# Editing a minibinder against a NifU domain protein

The target is a bacterial NIF system FeS cluster assembly NifU N-terminal domain-containing protein.

Target sequence: MSDDTNRHQVGSQELYRQNILDHNRHPRNKRRMEDASVTHRELNFSCGDDIELFVRTEGNRVADASFDGHGCAISQAAVSMLTEHVHGRGIDELENLTDEEMGQLLGVEVGPARRTCAMLGLEALRQALKKLREDI

Starting binder: PPAEEEEREINNLLWEIIQLFEEGAIPGVARELNRGYRGVDVHDVESLRRFVARMRRILAAAQ

Folding the sequences together gives this model.
Amino acid sequence: MSDDTNRHQVGSQELYRQNILDHNRHPRNKRRMEDASVTHRELNFSCGDDIELFVRTEGNRVADASFDGHGCAISQAAVSMLTEHVHGRGIDELENLTDEEMGQLLGVEVGPARRTCAMLGLEALRQALKKLREDI
Amino acid sequence: PPAEEEEREINNLLWEIIQLFEEGAIPGVARELNRGYRGVDVHDVESLRRFVARMRRILAAAQ
């Protein structure tokens, strides 16, 4: 695993591209969650992206994460990847998840105009976890 | 085999759609493109071809 830095060469970019396409064609965890501990809907009015995130916690960990909504292909792939990433992780760890780390999950550069769309799911997660803390 | 060629064309069209979304990251244009994308069947080559053509017309009209 640590020796995979060479995969950021040309071959690695093709694998990241294929992963983005796969998440668009086969979204992970795209479903509404009736037993969510917290939900949050994040909107980008400039482009019309509309993502609702659902999080169920057990103790201090995320037991399940899902999303619903619509948006451009990058925002959909990003939130799909995010829901896979957060499963089983601690709430404290996830509160500190950075834009840079979200970008690494995507693996491709997005232009500045598309950055808000790429981070929409992460912003929904931040707000959802904030709500969870405030309700205690 | 024809199924593999269709899968490759679907992936190429989806990647083109991603690039066209970046070109259309302009308020109003982006919203119209996103609205159209809701109706696209990402497993259907013809649905993807029609949407790429529509994206190009919307972008051309915005220039």
């Amino acid at each position: 695993m640590s020796d995979d830095t060479n995969r950021h060469q040309v071959g690695s970019q093709e694998l990241y591209r294929q992963n983005i396409l796969d998440h668009n064609r086969h979204p992970r965890n795209k479903r509404r969650m009736e037993d969510a501990s917290v939900t949050h809907r994040e909107l980008n009015f400039s482009c019309g992206d509309d993502i609702e995130l659902f999080v169920r916690t057990e103790g201090n960990r995320v037991a399940d994460a899902s999303f619903d909504g619509h948006g451009c292909a990058i925002s959909q792939a990003a939130v799909s990847m995010l829901t896979e990433h957060v499963h089983g992780r601690g709430i404290d760890e996830l509160e500190n998840l950075t834009d840079e780390e979200m970008g690494q999950l995507l693996g491709v550069e997005v232009g500045p105009a598309r950055r808000t769309c790429a981070m929409l799911g992460l912003e929904a997660l931040r707000q959802a976890l904030k709500k969870l803390r405030e309700d205690i | 085999p024809p199924a593999e060629e269709e899968e490759r064309e679907i992936n190429n069209l989806l990647w083109e759609i991603i690039q066209l979304f970046e070109e259309g990251a302009i308020p109003g244009v982006a919203r119209e493109l996103n609205r159209g994308y809701r109706g696209v069947d990402v497993h259907d080559v013809e649905s993807l071809r029609r949407f790429v053509a529509r994206m190009r017309r919307i972008l051309a009209a915005a220039q």

Every structure and binding outcome here is a computed prediction, and none comes from an experiment.

## 1. F21I

We begin with the starting binder as our incumbent, the design to beat. The edit is F21I, in helix 1, where the phenylalanine rests against target C72 and its backbone hydrogen bonds to target R114.

Predicted binding is far weaker, and the model cannot place the mutant reliably. Isoleucine is still hydrophobic, so the size and flat shape of the ring probably matter.

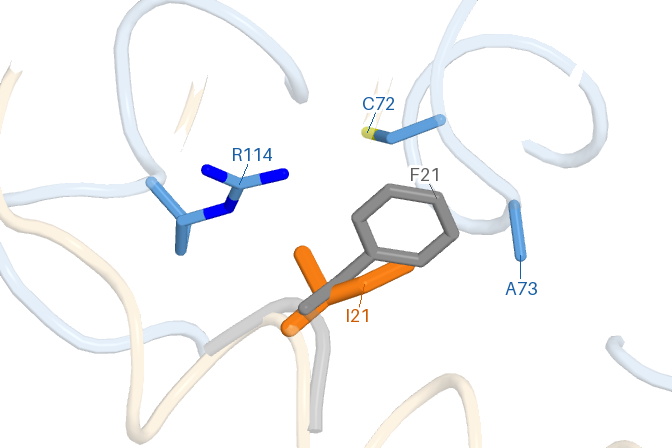
F21I near target C72, A73 and R114, with the old side chain in gray, the new one in orange and the target's residues in blue. Each close-up shows one of several predicted models, with close polar atoms joined by dashes; only those that persist from model to model count as bonds in the text.

## 2. G28L, R31I and V42W

In helix 2, G28L replaces a glycine that grazes target S46, and R31I replaces an arginine that touches target C47 and hydrogen bonds to the backbone of target F45. V42W enlarges a loop residue lying against target R25.

This is a much poorer predicted binder, with no dependable pose. Isoleucine cannot make arginine's hydrogen bond, and the other edits may crowd the interface, but we cannot separate these effects.

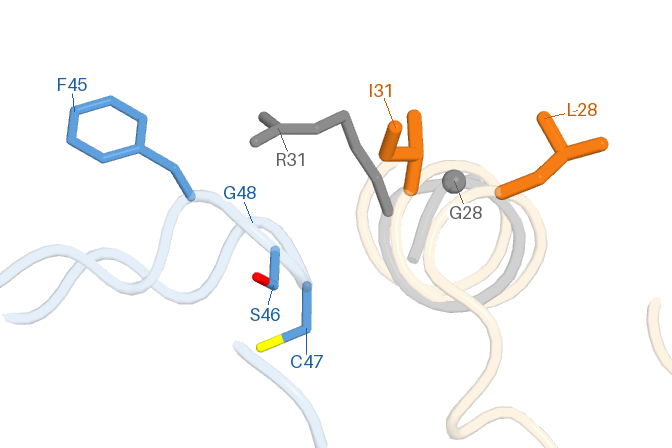
R31I and G28L overlaid on the incumbent's pose, with target F45, S46, C47 and G48.

## 3. F21Y

F21Y adds a hydroxyl to the binder ring that sits on target C72.

Predicted binding is essentially unchanged, so we keep the incumbent. Y21 lies against target C72 and R114, though without the backbone hydrogen bond. Binder E22 trades its hydrogen bond to the backbone of target G111 for a salt bridge with target R114, and contacts with target A113 and G71 drop away. Tyrosine presumably passes because it preserves the six-membered ring.

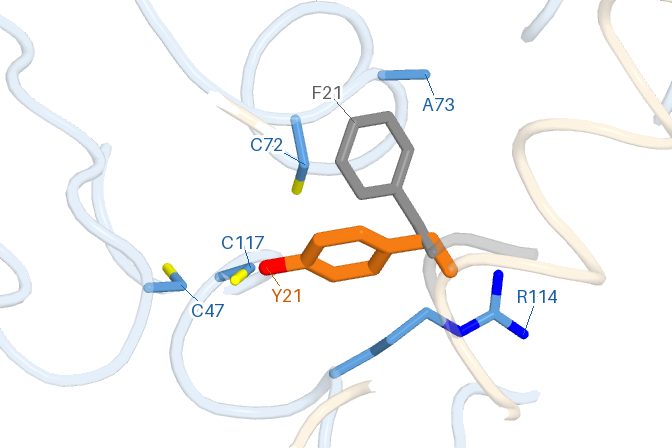
F21Y with target C47, C72, A73, R114 and C117.

## 4. E7D and I10P

Now look near the start of helix 1. E7D shortens a glutamate that forms a salt bridge with target R25, and I10P replaces an isoleucine leaning on the same arginine.

The modelled interaction gets much weaker, leaving no trustworthy arrangement to inspect. Proline is the natural suspect: it lacks the backbone amide hydrogen that a helix relies on, whereas aspartate at least keeps the negative charge.

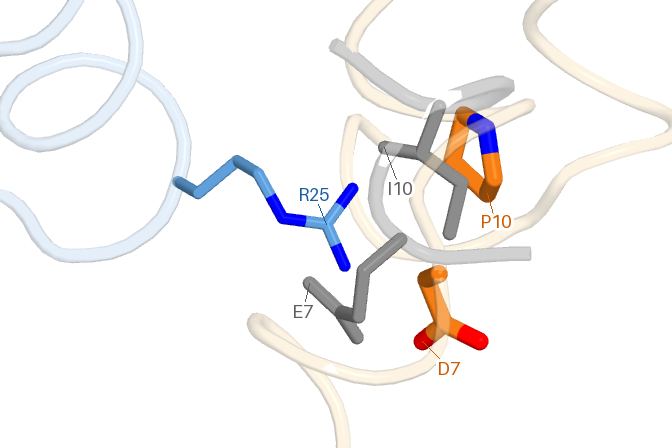
E7D and I10P beside target R25.

## 5. E22D, R38A and H43N

E22D shortens a helix 1 residue that touches target R114 and hydrogen bonds to the backbone of target G111. R38A trims a helix 2 side chain lying on target H70. H43N replaces a loop histidine that rests on target R25 and hydrogen bonds to its backbone.

The mutant is a better predicted binder, and all three edits enter the incumbent. N43 keeps the histidine's contacts and adds a hydrogen bond to the side chain of target R25. A38 still touches target H70, and D22 still touches target R114 but loses the bond to G111. Binder A25 eases away from target A113 and R114. The added hydrogen bond is a plausible reason for the gain, although no edit is tested alone.

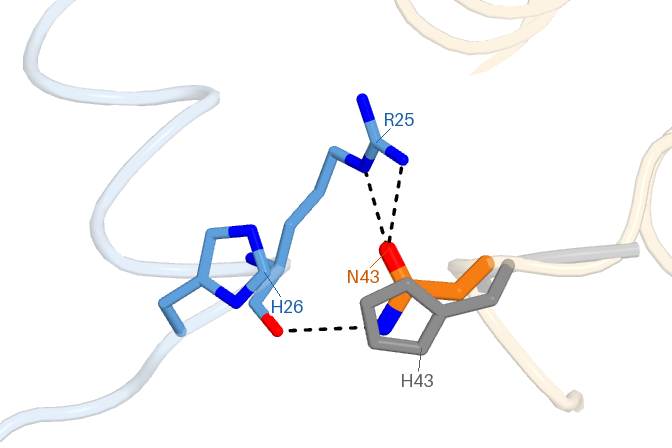
H43N with target R25 and H26.

## 6. E7R and N11F

E7R reverses the charge on the binder's side of the salt bridge with target R25. One turn along helix 1, N11F replaces an asparagine that hydrogen bonds to that arginine and touches target L21.

By the model, this mutant is far less likely to bind, and its position is uncertain. A positive charge facing target R25 should repel it, and phenylalanine cannot supply the lost hydrogen bond. Either could be responsible.

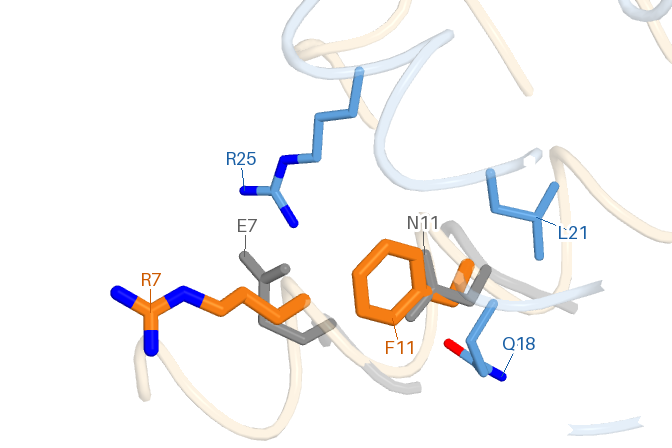
N11F and E7R with target Q18, L21 and R25.

## 7. I18T and G24D

I18T puts a smaller, polar residue where helix 1 meets target A73 and I74. G24D, at the end of that helix, changes a position with no lasting target contact.

Predicted binding is weaker. T18 holds on to target I74 but loses A73, and binder N34 loses its hydrogen bond to the backbone of target C72. Binder L14 and R31 gain contacts with target L21 and C47, respectively. Reduced hydrophobic coverage is a likely cost, though G24D may contribute.

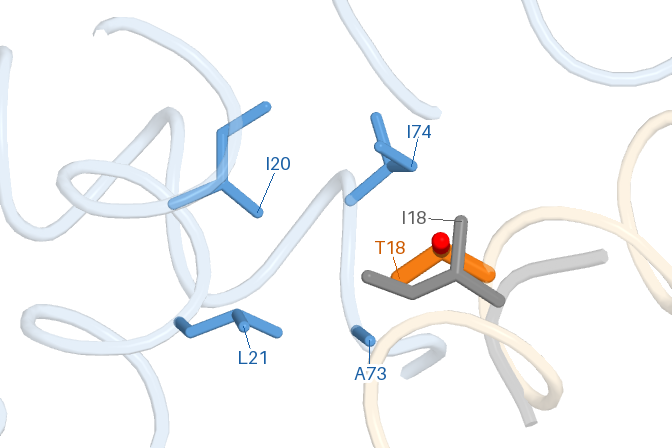
I18T with target I20, L21, A73 and I74.

## 8. F21Y, A25E and N43M

F21Y returns over target C72, together with two loop edits. A25E adds charge where alanine only brushes target A113, and N43M replaces the asparagine bonded to the backbone and side chain of target R25.

We get a much poorer predicted binder, for which no convincing complex emerges. Tyrosine alone is neutral in the starting design, so suspicion falls on the loops, where methionine lacks asparagine's amide and glutamate may fit badly.

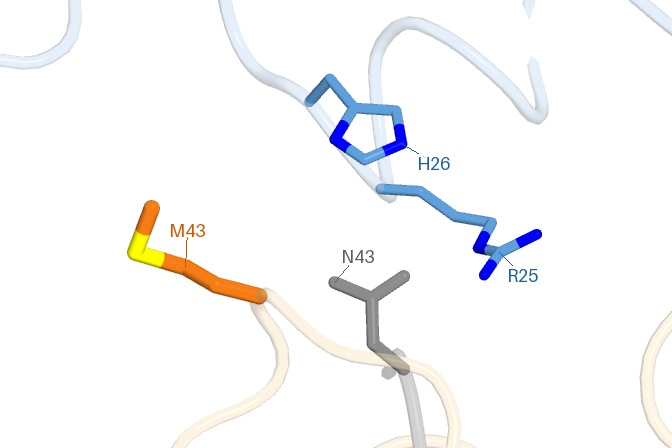
N43M overlaid on the incumbent's pose, with target R25 and H26.

## 9. N11Y, N34L and Y37L

N11Y puts a large ring at the binder's contact with target L21 and R25. In helix 2, N34L replaces an asparagine that nestles against target G71 and C72, hydrogen bonding to target D49 and the backbones of C47 and C72. Y37L removes a tyrosine that bonds to target N24 and covers target C72 and A73.

The modelled interaction gets far weaker, and the binder finds no clear seat. Leucine is close to asparagine in size but has no polar side-chain atoms, making N34L a likely contributor, though it is not isolated.

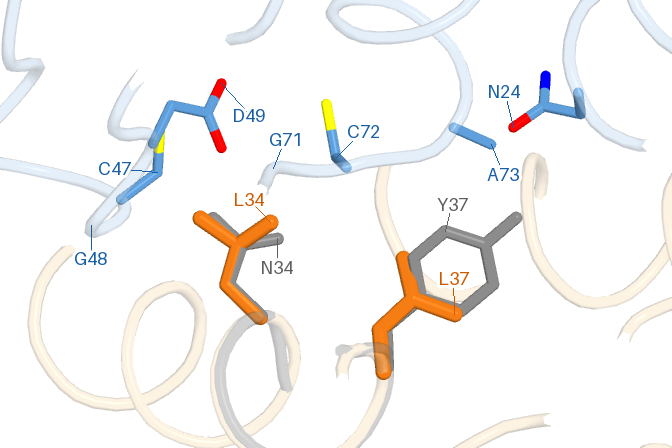
N34L and Y37L overlaid on the incumbent's pose, with target N24, C47, D49, G71, C72 and A73.

## 10. W15Q and V42F

W15Q replaces the helix 1 tryptophan spread across target R17 and L21. V42F enlarges the loop valine next to target R25.

Predicted binding is much weaker, with no reliable contacts to read. Glutamine probably cannot replace tryptophan's broad surface. Extra bulk at binder position 42 also accompanies the loss in mutant 2, so crowding is another possibility.

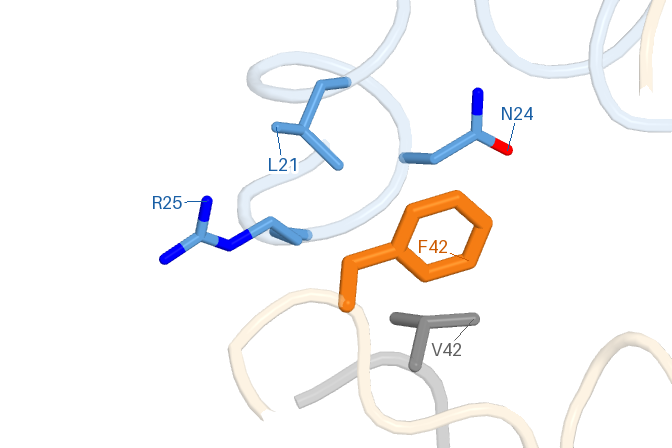
V42F with target L21, N24 and R25.

## 11. S47Q

S47Q takes us to helix 3, where the serine makes no consistent contact with the target.

The modelled interaction gets stronger, and this mutant becomes the incumbent. Q47 makes no consistent contact either, but binder A25 now meets target A113, and binder R31 meets target C47. Glutamine favors helices more than serine does and might steady the fold; the contacts give no direct explanation.

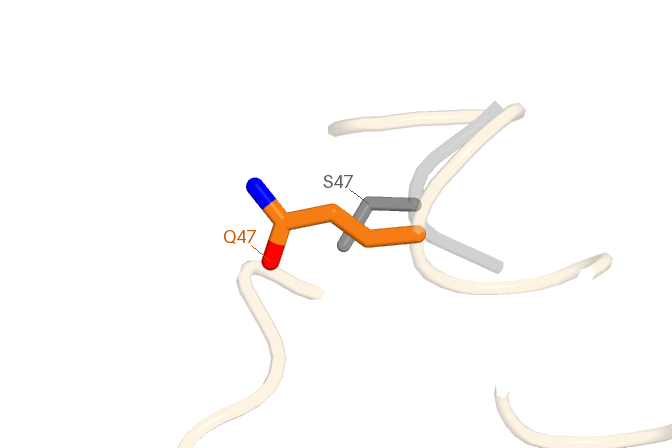
S47Q, with no target residue near enough to draw.

## 12. F21H

F21H places a different aromatic ring at the binder's contact with target C72.

The model rates this mutant less likely to bind. H21 still touches target C72 and the backbone of binder I18 gains a hydrogen bond to target R114, while binder A25 loses target A113. The smaller, more polar ring probably covers this patch less well than phenylalanine or tyrosine.

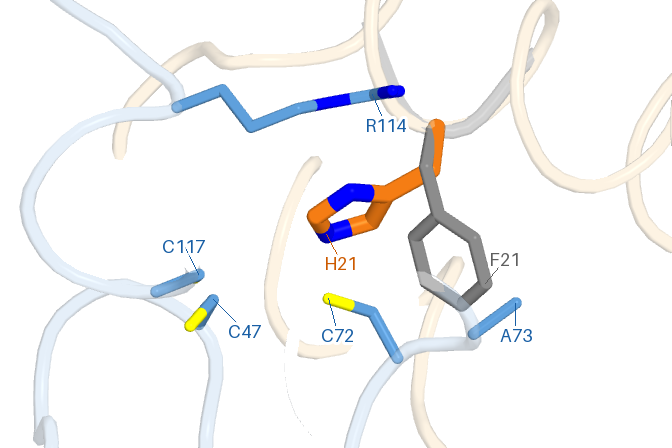
F21H with target C47, C72, A73, R114 and C117.

## 13. E7A and N11F

E7A removes the charge that pairs with target R25, and N11F again replaces the asparagine contacting target L21 and R25.

The result is a far poorer predicted binder, without a credible pose. No positive charge is added this time, so repulsion need not be the explanation for mutant 6. Both mutants strip polar partners from target R25, and both introduce a ring that may not fit.

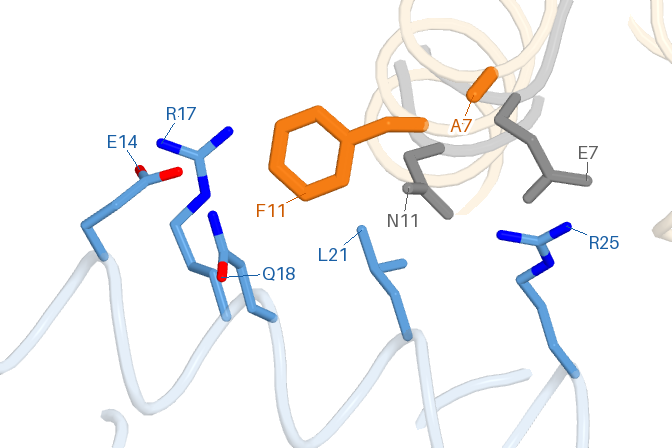
N11F and E7A with target E14, R17, Q18, L21 and R25.

## 14. E7Q, I10P and L14Q

These helix 1 edits all face target R25. E7Q neutralizes its salt-bridge partner, while I10P and L14Q replace hydrophobic residues pressed against it.

Predicted binding is far weaker, and the complex is too uncertain to interpret. Lost charge, lost hydrophobic packing and a proline-distorted helix could each play a part.

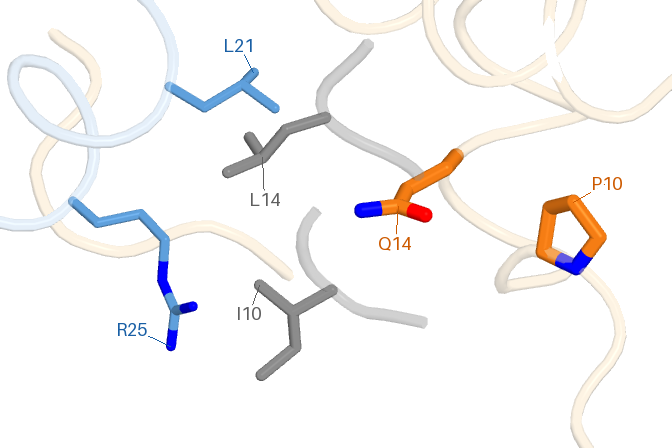
L14Q and I10P overlaid on the incumbent's pose, with target L21 and R25.

## 15. E7D and Q19L

E7D shortens the acid paired with target R25. Further along helix 1, Q19L replaces a glutamine that, in the incumbent, hydrogen bonds to target R114.

This mutant is more likely to bind, by the model, and we carry both edits forward. D7 keeps the salt bridge, while L19 has no persistent target contact, so the contacts do not explain the gain. Leucine may support the helix, but neither edit can claim the credit. Tolerance of D7 here does point toward proline as the trouble in mutant 4.

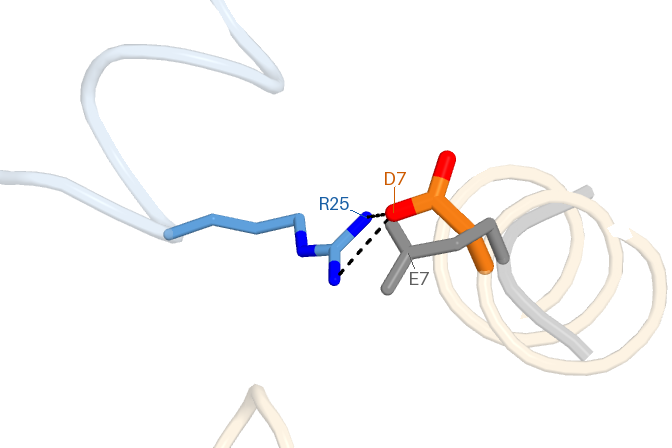
E7D beside target R25.

## 16. F21G and Y37W

F21G removes the helix 1 ring that now lies against target C72 and R114. Y37W enlarges the helix 2 ring over target C72 and A73.

The modelled interaction gets much weaker, and the incumbent stands. G21 retains only its backbone hydrogen bond to target R114. W37 touches target G71 and C72 and bonds to the G71 backbone, but binder N34 loses target D49 and G71, and binder A30 loses target C47. Glycine probably leaves a gap, and tryptophan may displace its neighbors.

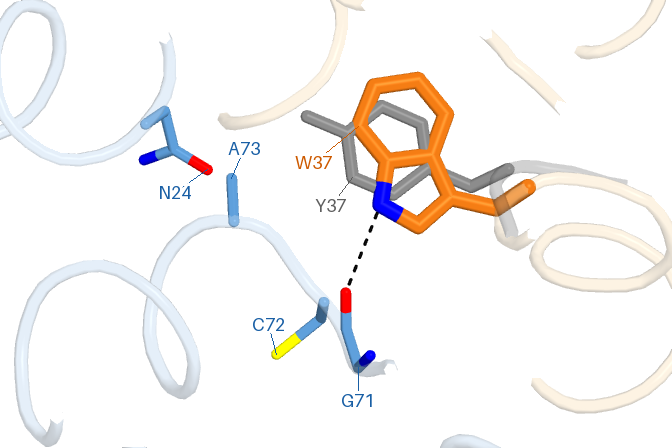
Y37W with target N24, G71, C72 and A73.

## What this target wants

The best design overall is mutant 15, carrying E7D, Q19L, E22D, R38A, H43N and S47Q. It is a far better predicted binder than the start, with a confidently modelled interface.

Final binder: PPAEEEDREINNLLWEIILLFDEGAIPGVARELNRGYAGVDVNDVEQLRRFVARMRRILAAAQ

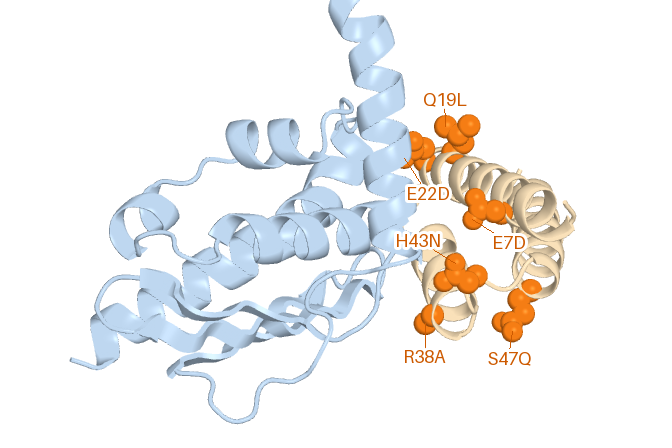
The whole final complex, with the target in pale blue, the binder in pale orange and side chains that differ from the start as orange spheres.

So what do the predictions favor? First, surround target R25. The binder does this with an acid at position 7, hydrogen-bonding asparagines at 11 and 43, and hydrophobic side chains at 10 and 14.

Second, cover the target's nonpolar surfaces. Binder W15 lies on target R17 and L21, binder I18 on target A73 and I74, and binder Y37 on target C72 and A73. The clearest evidence is at binder position 21, where single edits favor phenylalanine or tyrosine against target C72 and R114. Next door, binder D22 offers R114 a salt bridge.

Third, keep polar partners for the target's exposed backbone: binder R31 for target F45 and S46, and binder N34 for target C47 and C72, along with the side chain of target D49.

The predictions disfavor isoleucine or histidine at binder position 21. With less certainty, because the edits come in groups, they also argue against glycine there, proline within helix 1, polar residues at 15 or 18, bulky rings at 11 or 42, and removing the polar groups at 7, 31, 34 or 43.